A surface that mixes flexible methionines and other nonpolar side chains with charged residues and exposed loop backbone poses an awkward problem: a binder has to cover the greasy parts without leaving polar groups buried and unpaired. Such was the site on carbon monoxide dehydrogenase subunit G from Polaribacter, the target of a 63-residue helical minibinder.

Target sequence: MNITGNKVVIDKSQEELFNFFSDLNNFEKIMPENTQKFEVDGDSFLFSLPGMPEIRLVLKEKTEFSNITLGAASSKLSFALAADIVKIEDTKSEVSLNFNGDFNPMMAMMVKKPLSKFVDTLTENISKL

Starting binder: NEEEEEEELLKEAFALIEELRERGNEKGARIAVYVAFKLAQGEGEIEYIKRMIKVVRKLLKEQ

In silico complex, binder last:
């Protein structure tokens, strides 16, 4: 399963956006309005959306200042949400999100639509920063 | 230990998903998927998860 959001251009530096995504408390600012649960715990956050179970994303990798990758909390699941930040100008950057995961077919069926909307909404909210 | 118990419950949840899907029980299969996600991420209390698995087993028997 692979979900890629639209590329959006933001009037912020690459470093500003990298720092924004590096602080998981900031994800609350871009979550969908229909988010049922959002809880930060250290380098992770747990969220839930209508129609799917809770998902925990854990900070896995940071590459200054171009990428932040969040991933599954355990080896029993394989998924990741990545933010790619491309510098356009000193105070203008392009952001794109990608969610990928290997799920059991029934699990994939249950979460694909909510996660696709999640990525789209995060992307839209990021464009408004 | 608790981690080993969780792993065995996860294997059971996956087996229940497959059997319920094969029998056409979409409701039961969806509940088993919720259980599998909770177990795989270590979310929720083990006793609550065991009760949910009992519910899924009952749905399988009602076929």
């Amino acid at each position: 399963m692979n979900i890629t959001g639209n590329k959006v251009v933001i009037d912020k530096s690459q470093e500003e956006l990298f720092n924004f995504f590096s602080d998981l408390n900031n994800f609350e600012k871009i979550m969908p309005e229909n988010t049922q649960k959002f809880e930060v715990d250290g380098d992770s956050f747990l969220f839930s959306l209508p129609g799917m179970p809770e998902i925990r994303l854990v900070l896995k990798e940071k590459t200054e200042f171009s990428n932040i990758t969040l991933g599954a909390a355990s080896s029993k699941l394989s998924f990741a949400l990545a933010a790619d930040i491309v510098k356009i100008e000193d105070t203008k950057s392009e952001v794109s999100l990608n969610f990928n995961g290997d799920f059991n077919p029934m699990m994939a069926m249950m979460v694909k639509k909510p996660l696709s909307k999640f990525v789209d909404t995060l992307t839209e909210n990021i464009s408004k920063l | 230990n608790e981690e080993e118990e969780e792993e065995e419950l996860l294997k059971e949840a996956f087996a229940l998903i497959e059997e319920l899907r094969e029998r056409g029980n979409e409701k039961g299969a969806r509940i088993a998927v919720y259980v599998a996600f909770k177990l795989a991420q270590g979310e929720g209390e083990i006793e609550y998860i065991k009760r949910m698995i009992k519910v899924v087993r009952k749905l399988l028997k009602e076929q």

All structures were computed, and every effect described rested on a prediction model's assessment of the interface, with nothing measured. Each candidate was made from the template, the best design at that point. Edits always refer to the binder.

## Candidate 1: L39V+A40Q+Q41I

Three consecutive residues changed in helix 2. The starting binder could not be placed reliably on the target, so they had no assignable contacts. The candidate ranked worse. Its placement was also uncertain, leaving the cause unknown.

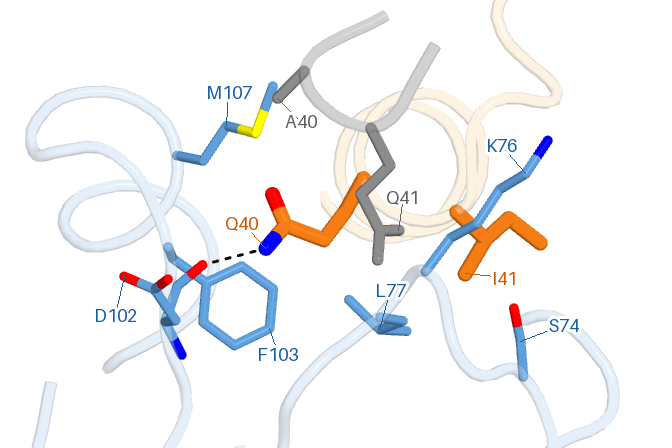
Q41I and A40Q with the old binder overlaid on the new pose, showing old side chains in gray, new ones in orange and target residues, including S74, K76 and L77, in blue. Only one of the repeated predictions is pictured each time, with dashes for its possible hydrogen bonds; a bond that most other predictions lack is treated as absent in the text.

## Candidate 2: G28A+R30M

Helix 2 gained a methyl group at G28 and lost the charge of R30, neither of which had known partners. Predicted binding was reduced. No dependable pose emerged, and the two effects could not be separated.

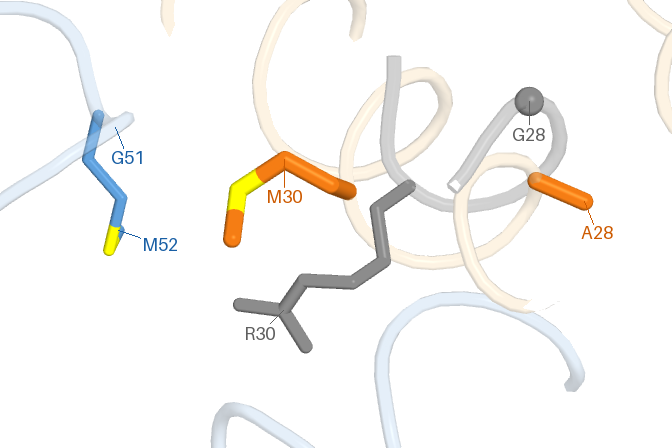
R30M and G28A near target G51 and M52, with the old binder overlaid on the new pose.

## Candidate 3: R21V

In helix 1, R21, whose contacts were unresolved, became a short, branched valine. The edit was predicted to be tolerated, but the binding mode remained undefined and the template stayed.

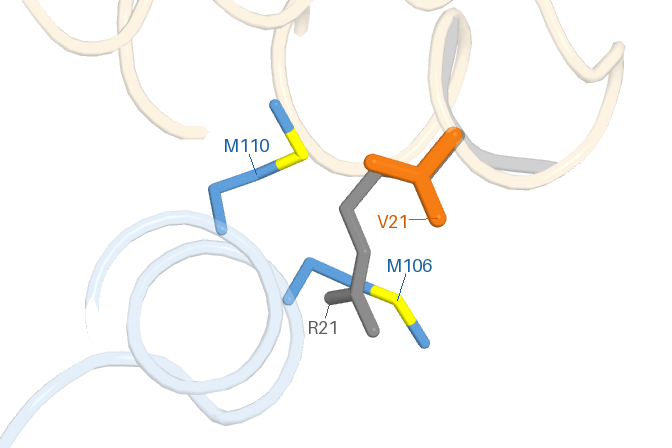
R21V near target M106 and M110, with the old binder overlaid on the new pose.

## Candidate 4: E22K

This edit reversed a charge in helix 1, at a position with no established partner. Predicted binding was essentially unchanged. The pose was still uncertain, and the edit was not kept.

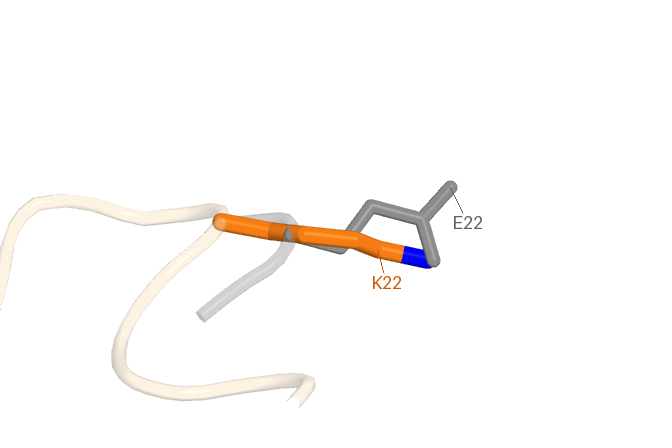
E22K, with no target residue near enough to draw.

## Candidate 5: E45S

Loop residue E45, also without assignable contacts, became a small, neutral serine. The candidate underperformed in silico, with no trustworthy complex to explain why.

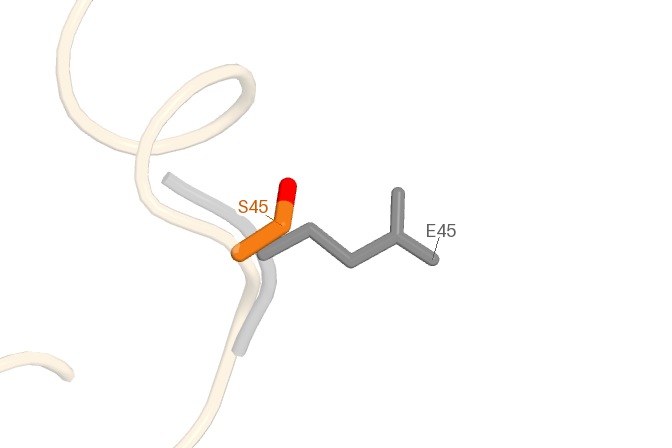
E45S with the old binder overlaid on the new pose and no target residue in range.

## Candidate 6: F14Y+E43D

F14 in helix 1 gained a hydroxyl, and loop residue E43 was shortened; neither had defined contacts. The candidate ranked about level with the template and was set aside. Contacts could now be read, however: Y14 lay against target N104 and M107, while D43 sat near target E54. Repulsion between those two acids may have offset any gain.

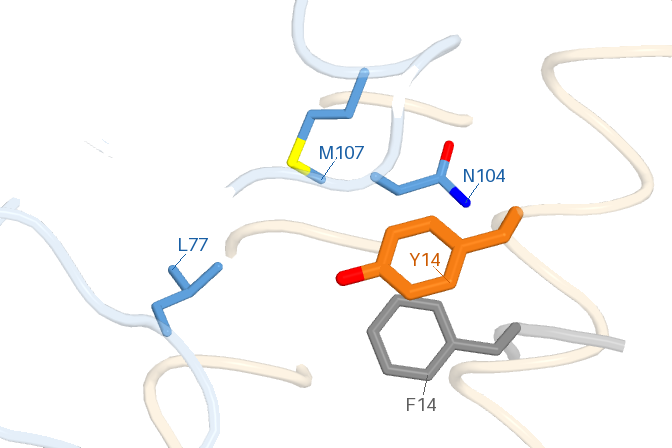
F14Y with target L77, N104 and M107.

## Candidate 7: E7D+R30M+Y34N

The edits fell at E7 in helix 1 and R30 and Y34 in helix 2, all lacking reliable contacts in the starting binder. Predicted binding improved, and this became the template. D7 formed a salt bridge with target K76, M30 packed against target M110, and N34 rested on target P53. Methionine plausibly suited its nonpolar neighbour better than arginine had, but R30M had not rescued candidate 2, so the credit belonged to the combination.

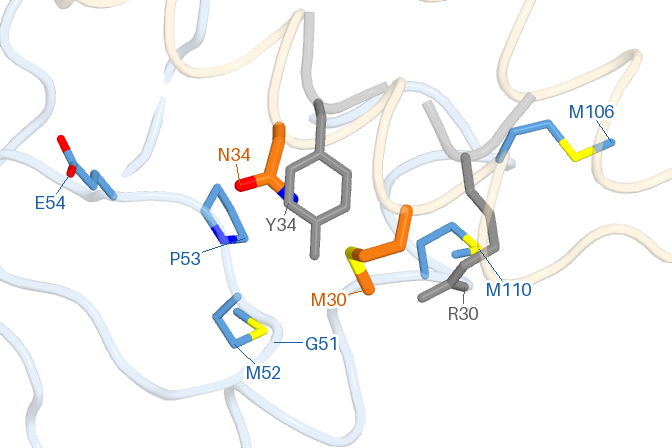
R30M and Y34N with target residues including P53, E54 and M110.

## Candidate 8: F14Q+E43D

In the template, F14 touched target N104 and M107, while E43 leaned on target L46 and paired with target R56. The edits were predicted to be tolerated and were not adopted. Q14 retained only the M107 contact and D43 only the salt bridge. New packing elsewhere, including binder I17 and A36 on target M107, may have balanced these losses and that of the bridge from binder E6 to target K76.

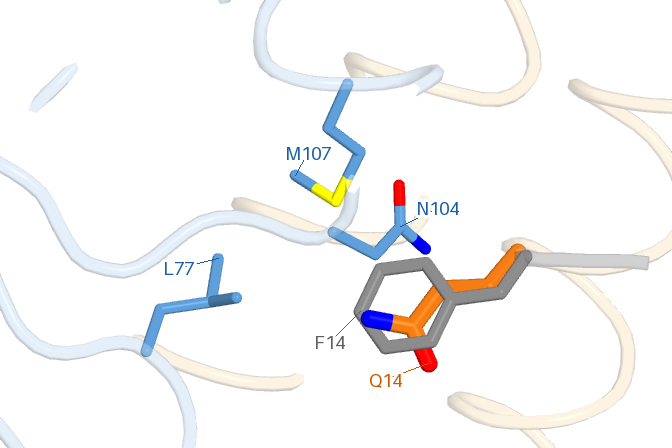
F14Q with target L77, N104 and M107.

## Candidate 9: E43D

The loop glutamate that contacted target L46 and R56 was now shortened on its own. This candidate outperformed the template in silico and replaced it. D43 left L46 but kept its bridge to R56. Binder N34 gained a hydrogen bond to the backbone of target E54, and binder Q41 packed against target R56 and A73, although binder F14 lost target N104. The shorter acid probably let helix 2 settle more closely. By comparison, F14Q appeared to have cancelled this benefit in candidate 8.

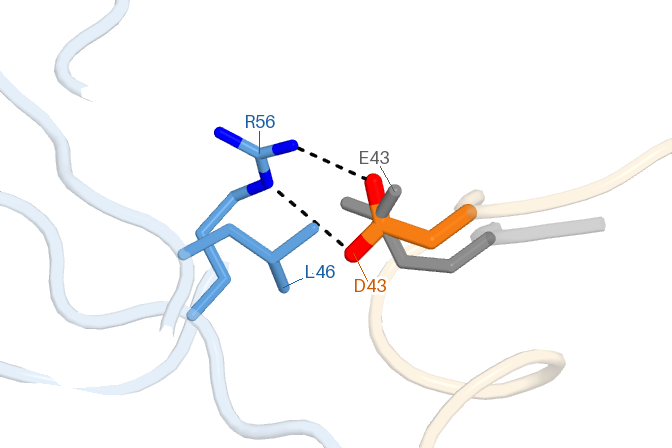
E43D with target L46 and R56.

## Candidate 10: F14Y+E26F

F14 had rested on target M107, and E26 in helix 2 only grazed target M110. The modelled interaction got weaker. Y14 added target N104, but F26 remained at the fringe, so its ring probably gained little burial. Binder F37, A40 and Q41 also lost packing on target F79, K76 and A73, respectively, which new contacts elsewhere apparently did not repay.

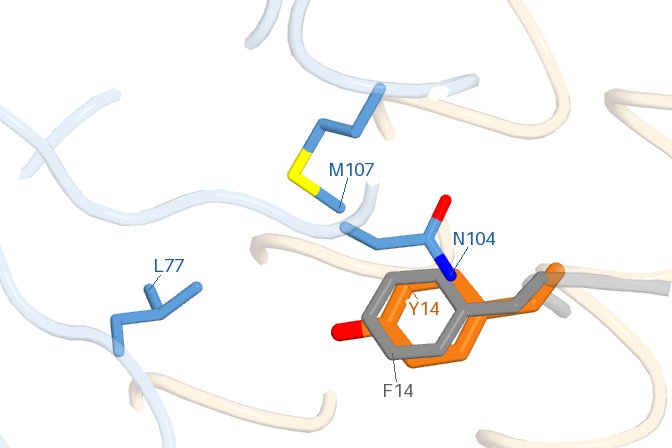
F14Y beside target L77, N104 and M107.

## Candidate 11: V33A+A36N

In helix 2, V33 packed against target P53 and M110, while A36 lightly brushed target L77 and M107. The pair of edits was predicted to be severely damaging, and the binder could no longer be placed with confidence. Either removing nonpolar bulk or bringing an amide beside greasy side chains could have been responsible.

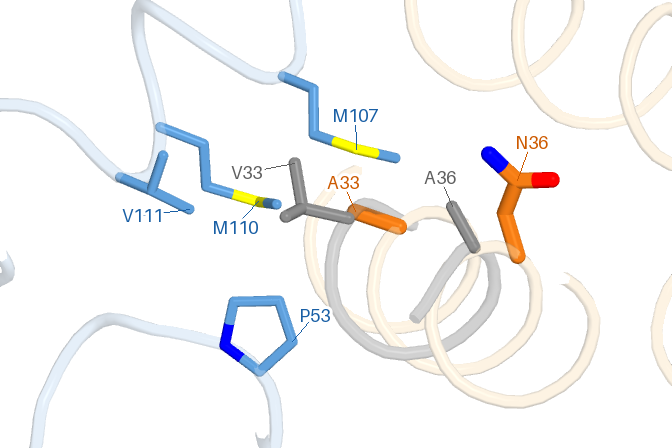
V33A and A36N with target P53, M107, M110 and V111.

## Candidate 12: E6T+F14Y

Both edits lay in helix 1, where E6 formed a salt bridge with target K76 and F14 touched target M107. The candidate ranked better and became the template. T6 packed against K76 while binder E3 took over the bridge, and Y14 stayed on M107. Since F14Y had also appeared in candidates that brought no gain, the rearrangement around the lysine was a plausible explanation, though E6T was never tested alone.

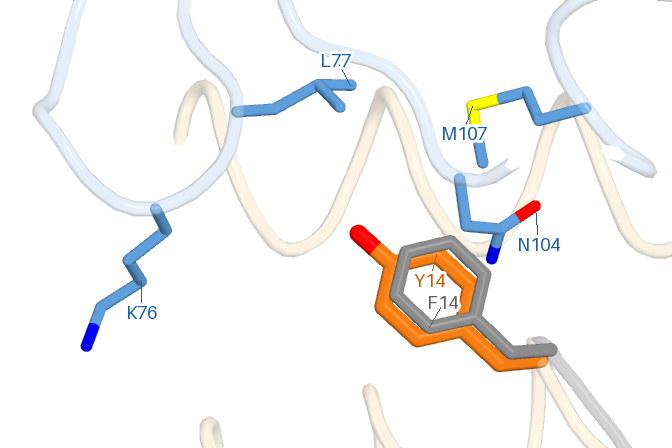
F14Y with target K76, L77, N104 and M107.

## Candidate 13: E18A+A36V

E18 in helix 1 lay against target M106, and A36 scarcely reached target M107. The combination was predicted to be advantageous and was carried forward. A18 kept the M106 contact, and V36 now packed on M107. Binder L10 also met target K76, and Y14 reached target N104. Removing a charge beside one methionine and filling space beside another may both have helped.

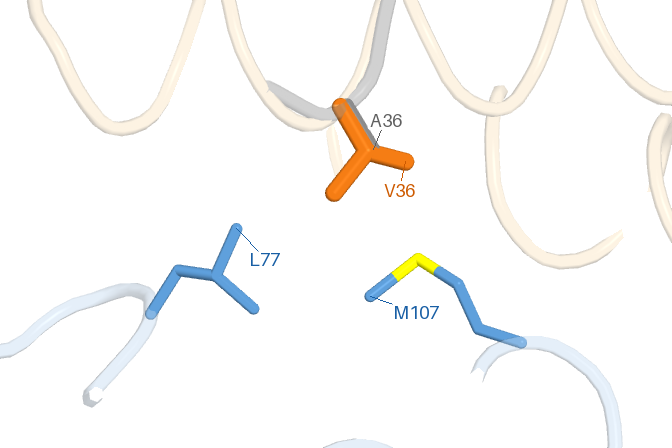
A36V with target L77 and M107.

## Candidate 14: D7E+M30L+V33F

D7 had paired with target K76, M30 had packed on target M110, and V33 had nestled among target P53, M107 and M110. Predicted binding was sharply reduced. E7 kept the bridge and F33 additionally reached target V111, but L30 made only glancing contact. Binder A18, A29 and F37 lost target M106, M110 and F103, respectively. The large ring may have wedged the surfaces apart, or branched leucine may have fitted less well than flexible methionine.

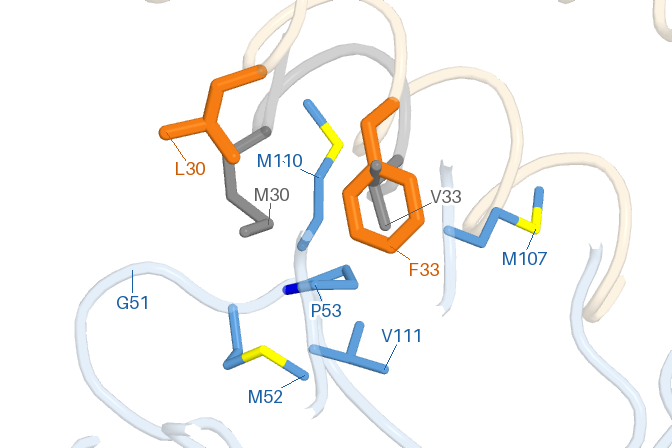
V33F and M30L with target residues including P53, M107, M110 and V111.

## Candidate 15: V35A

V35 in helix 2 had no persistent contact with the target. Trimming it left predicted binding about the same, and the template stood. A35 had no steady partner either. Binder I17 and A18 slipped off target M106, suggesting some latitude in those contacts.

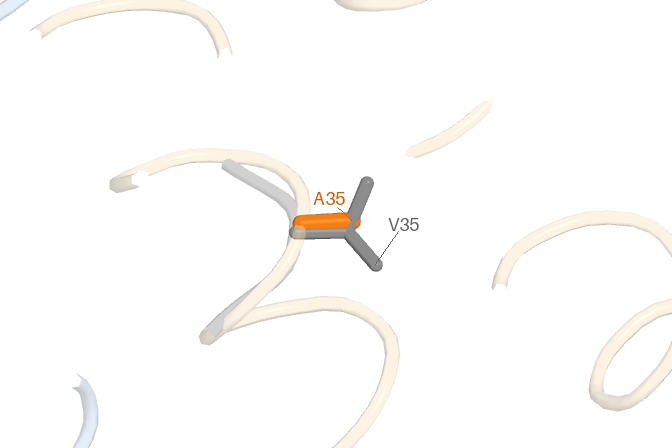
V35A, with no target residue close enough to show.

## Candidate 16: N1S+R23K

Neither the terminal N1 nor R23 in helix 1 consistently touched the target. The edits were predicted to be tolerated but were not retained. The new residues also stayed clear of the interface, which probably explained the neutral result.

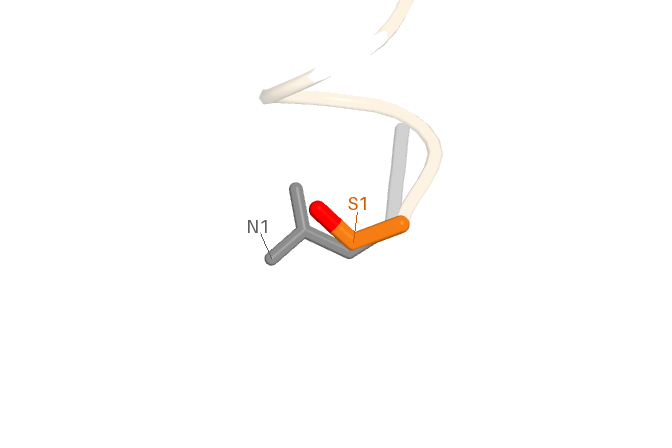
N1S, with no target residue within drawing range.

## Candidate 17: R21E+Q41T

R21 lay across target M106 and M110. Q41 hydrogen-bonded to the backbone of target E54 and R56 and packed against target I55, R56 and A73. The candidate ranked far worse and had no reliable pose. Threonine was probably too short to replace the glutamine's hydrogen bonds, and glutamate may have covered the methionines poorly, but their shares of the loss were unknown.

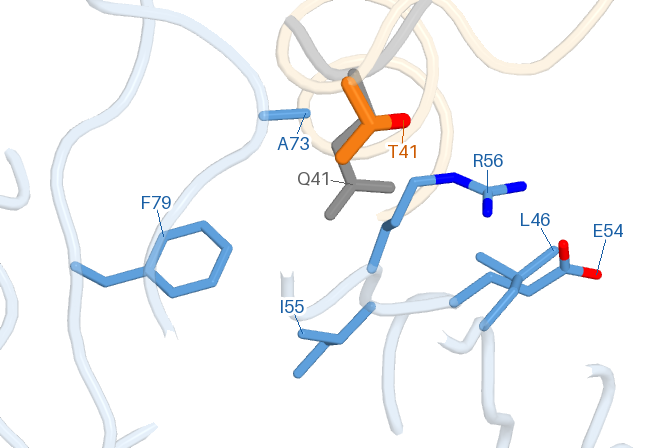
Q41T with the variant overlaid on the template's pose, near target residues including E54, I55, R56 and A73.

## Candidate 18: R21A+A40G

R21 covered target M106 and M110, while A40 packed against target K76 and L77 and made a backbone hydrogen bond to target S74. The modelled interaction got much weaker. A21 reached only M106, and G40 kept the hydrogen bond but lost the packing. Binder V33 also lost target P53, and N34 its bond to target E54. Reduced nonpolar coverage and glycine's tendency to loosen helices were both plausible causes. The earlier tolerance of R21V said little here, because that template had lacked a settled pose.

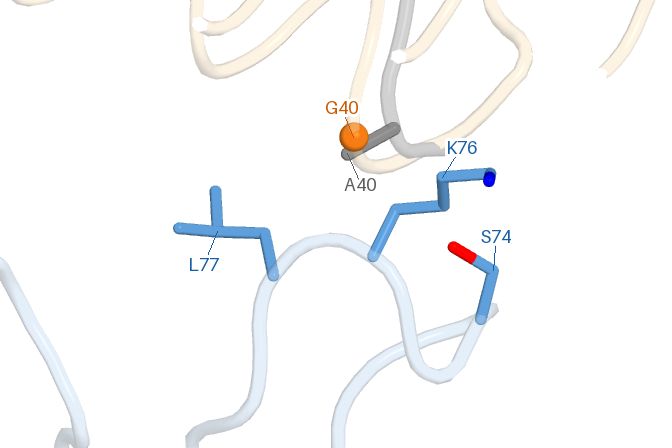
A40G with target S74, K76 and L77.

## Candidate 19: E3I+E26A+D43S

Three acids were replaced: E3 and D43, which paired with target K76 and R56, and E26, which skimmed target M110. The candidate underperformed by a wide margin in silico. I3 had no lasting contact, A26 stayed marginal, and S43 hydrogen-bonded to target E54 instead. Binder Q41 also lost target A73. The missing salt bridges were the likeliest cause.

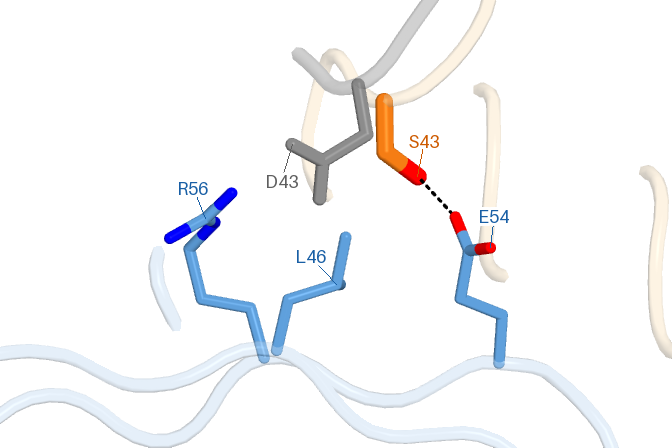
D43S with target L46, E54 and R56.

## The final design

Candidate 13 was the best overall. It carried E6T+E7D+F14Y+E18A+R30M+Y34N+A36V+E43D, ranked far better than the start and had a confidently predicted interface.

Final binder: NEEEETDELLKEAYALIAELRERGNEKGAMIAVNVVFKLAQGDGEIEYIKRMIKVVRKLLKEQ

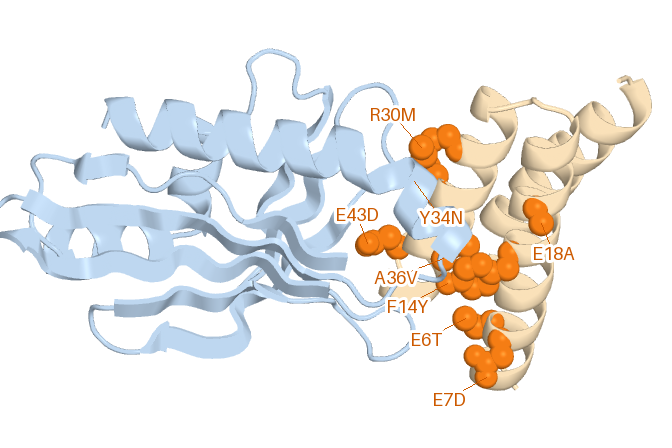
The whole final complex, with the target in pale blue, the binder in pale orange and side chains that differ from the start as orange spheres.

## What the target wanted

The predictions favored a closely fitted nonpolar face on binder helix 2, with flexible M30 and medium-sized V33 and V36 covering target P53, M107 and M110. Binder F37, never edited, sat among target P53, I55, L77, F79, F103 and M107, and A40 supplied a methyl beside target K76 and L77. Helix 1 extended the cover over the target's methionines with an aromatic ring at 14, nonpolar I17 and A18, and the long side chain of R21.

Around this patch, the predictions favored binder amides at 34 and 41, bonded to the backbone of target E54 and, for Q41, R56. Binder acids at 3 and 7 met target K76, and a short acid at 43 met target R56; E43D was the only gain traced to a single edit.

The changes to avoid, all inferred from combined edits, were shrinking or greatly enlarging binder position 33, making 36 polar, shortening 21, 40 or 41, and removing the acids that faced the target's positive charges. Binder positions 1, 23 and 35, away from the interface, accepted modest edits with little change in predicted binding.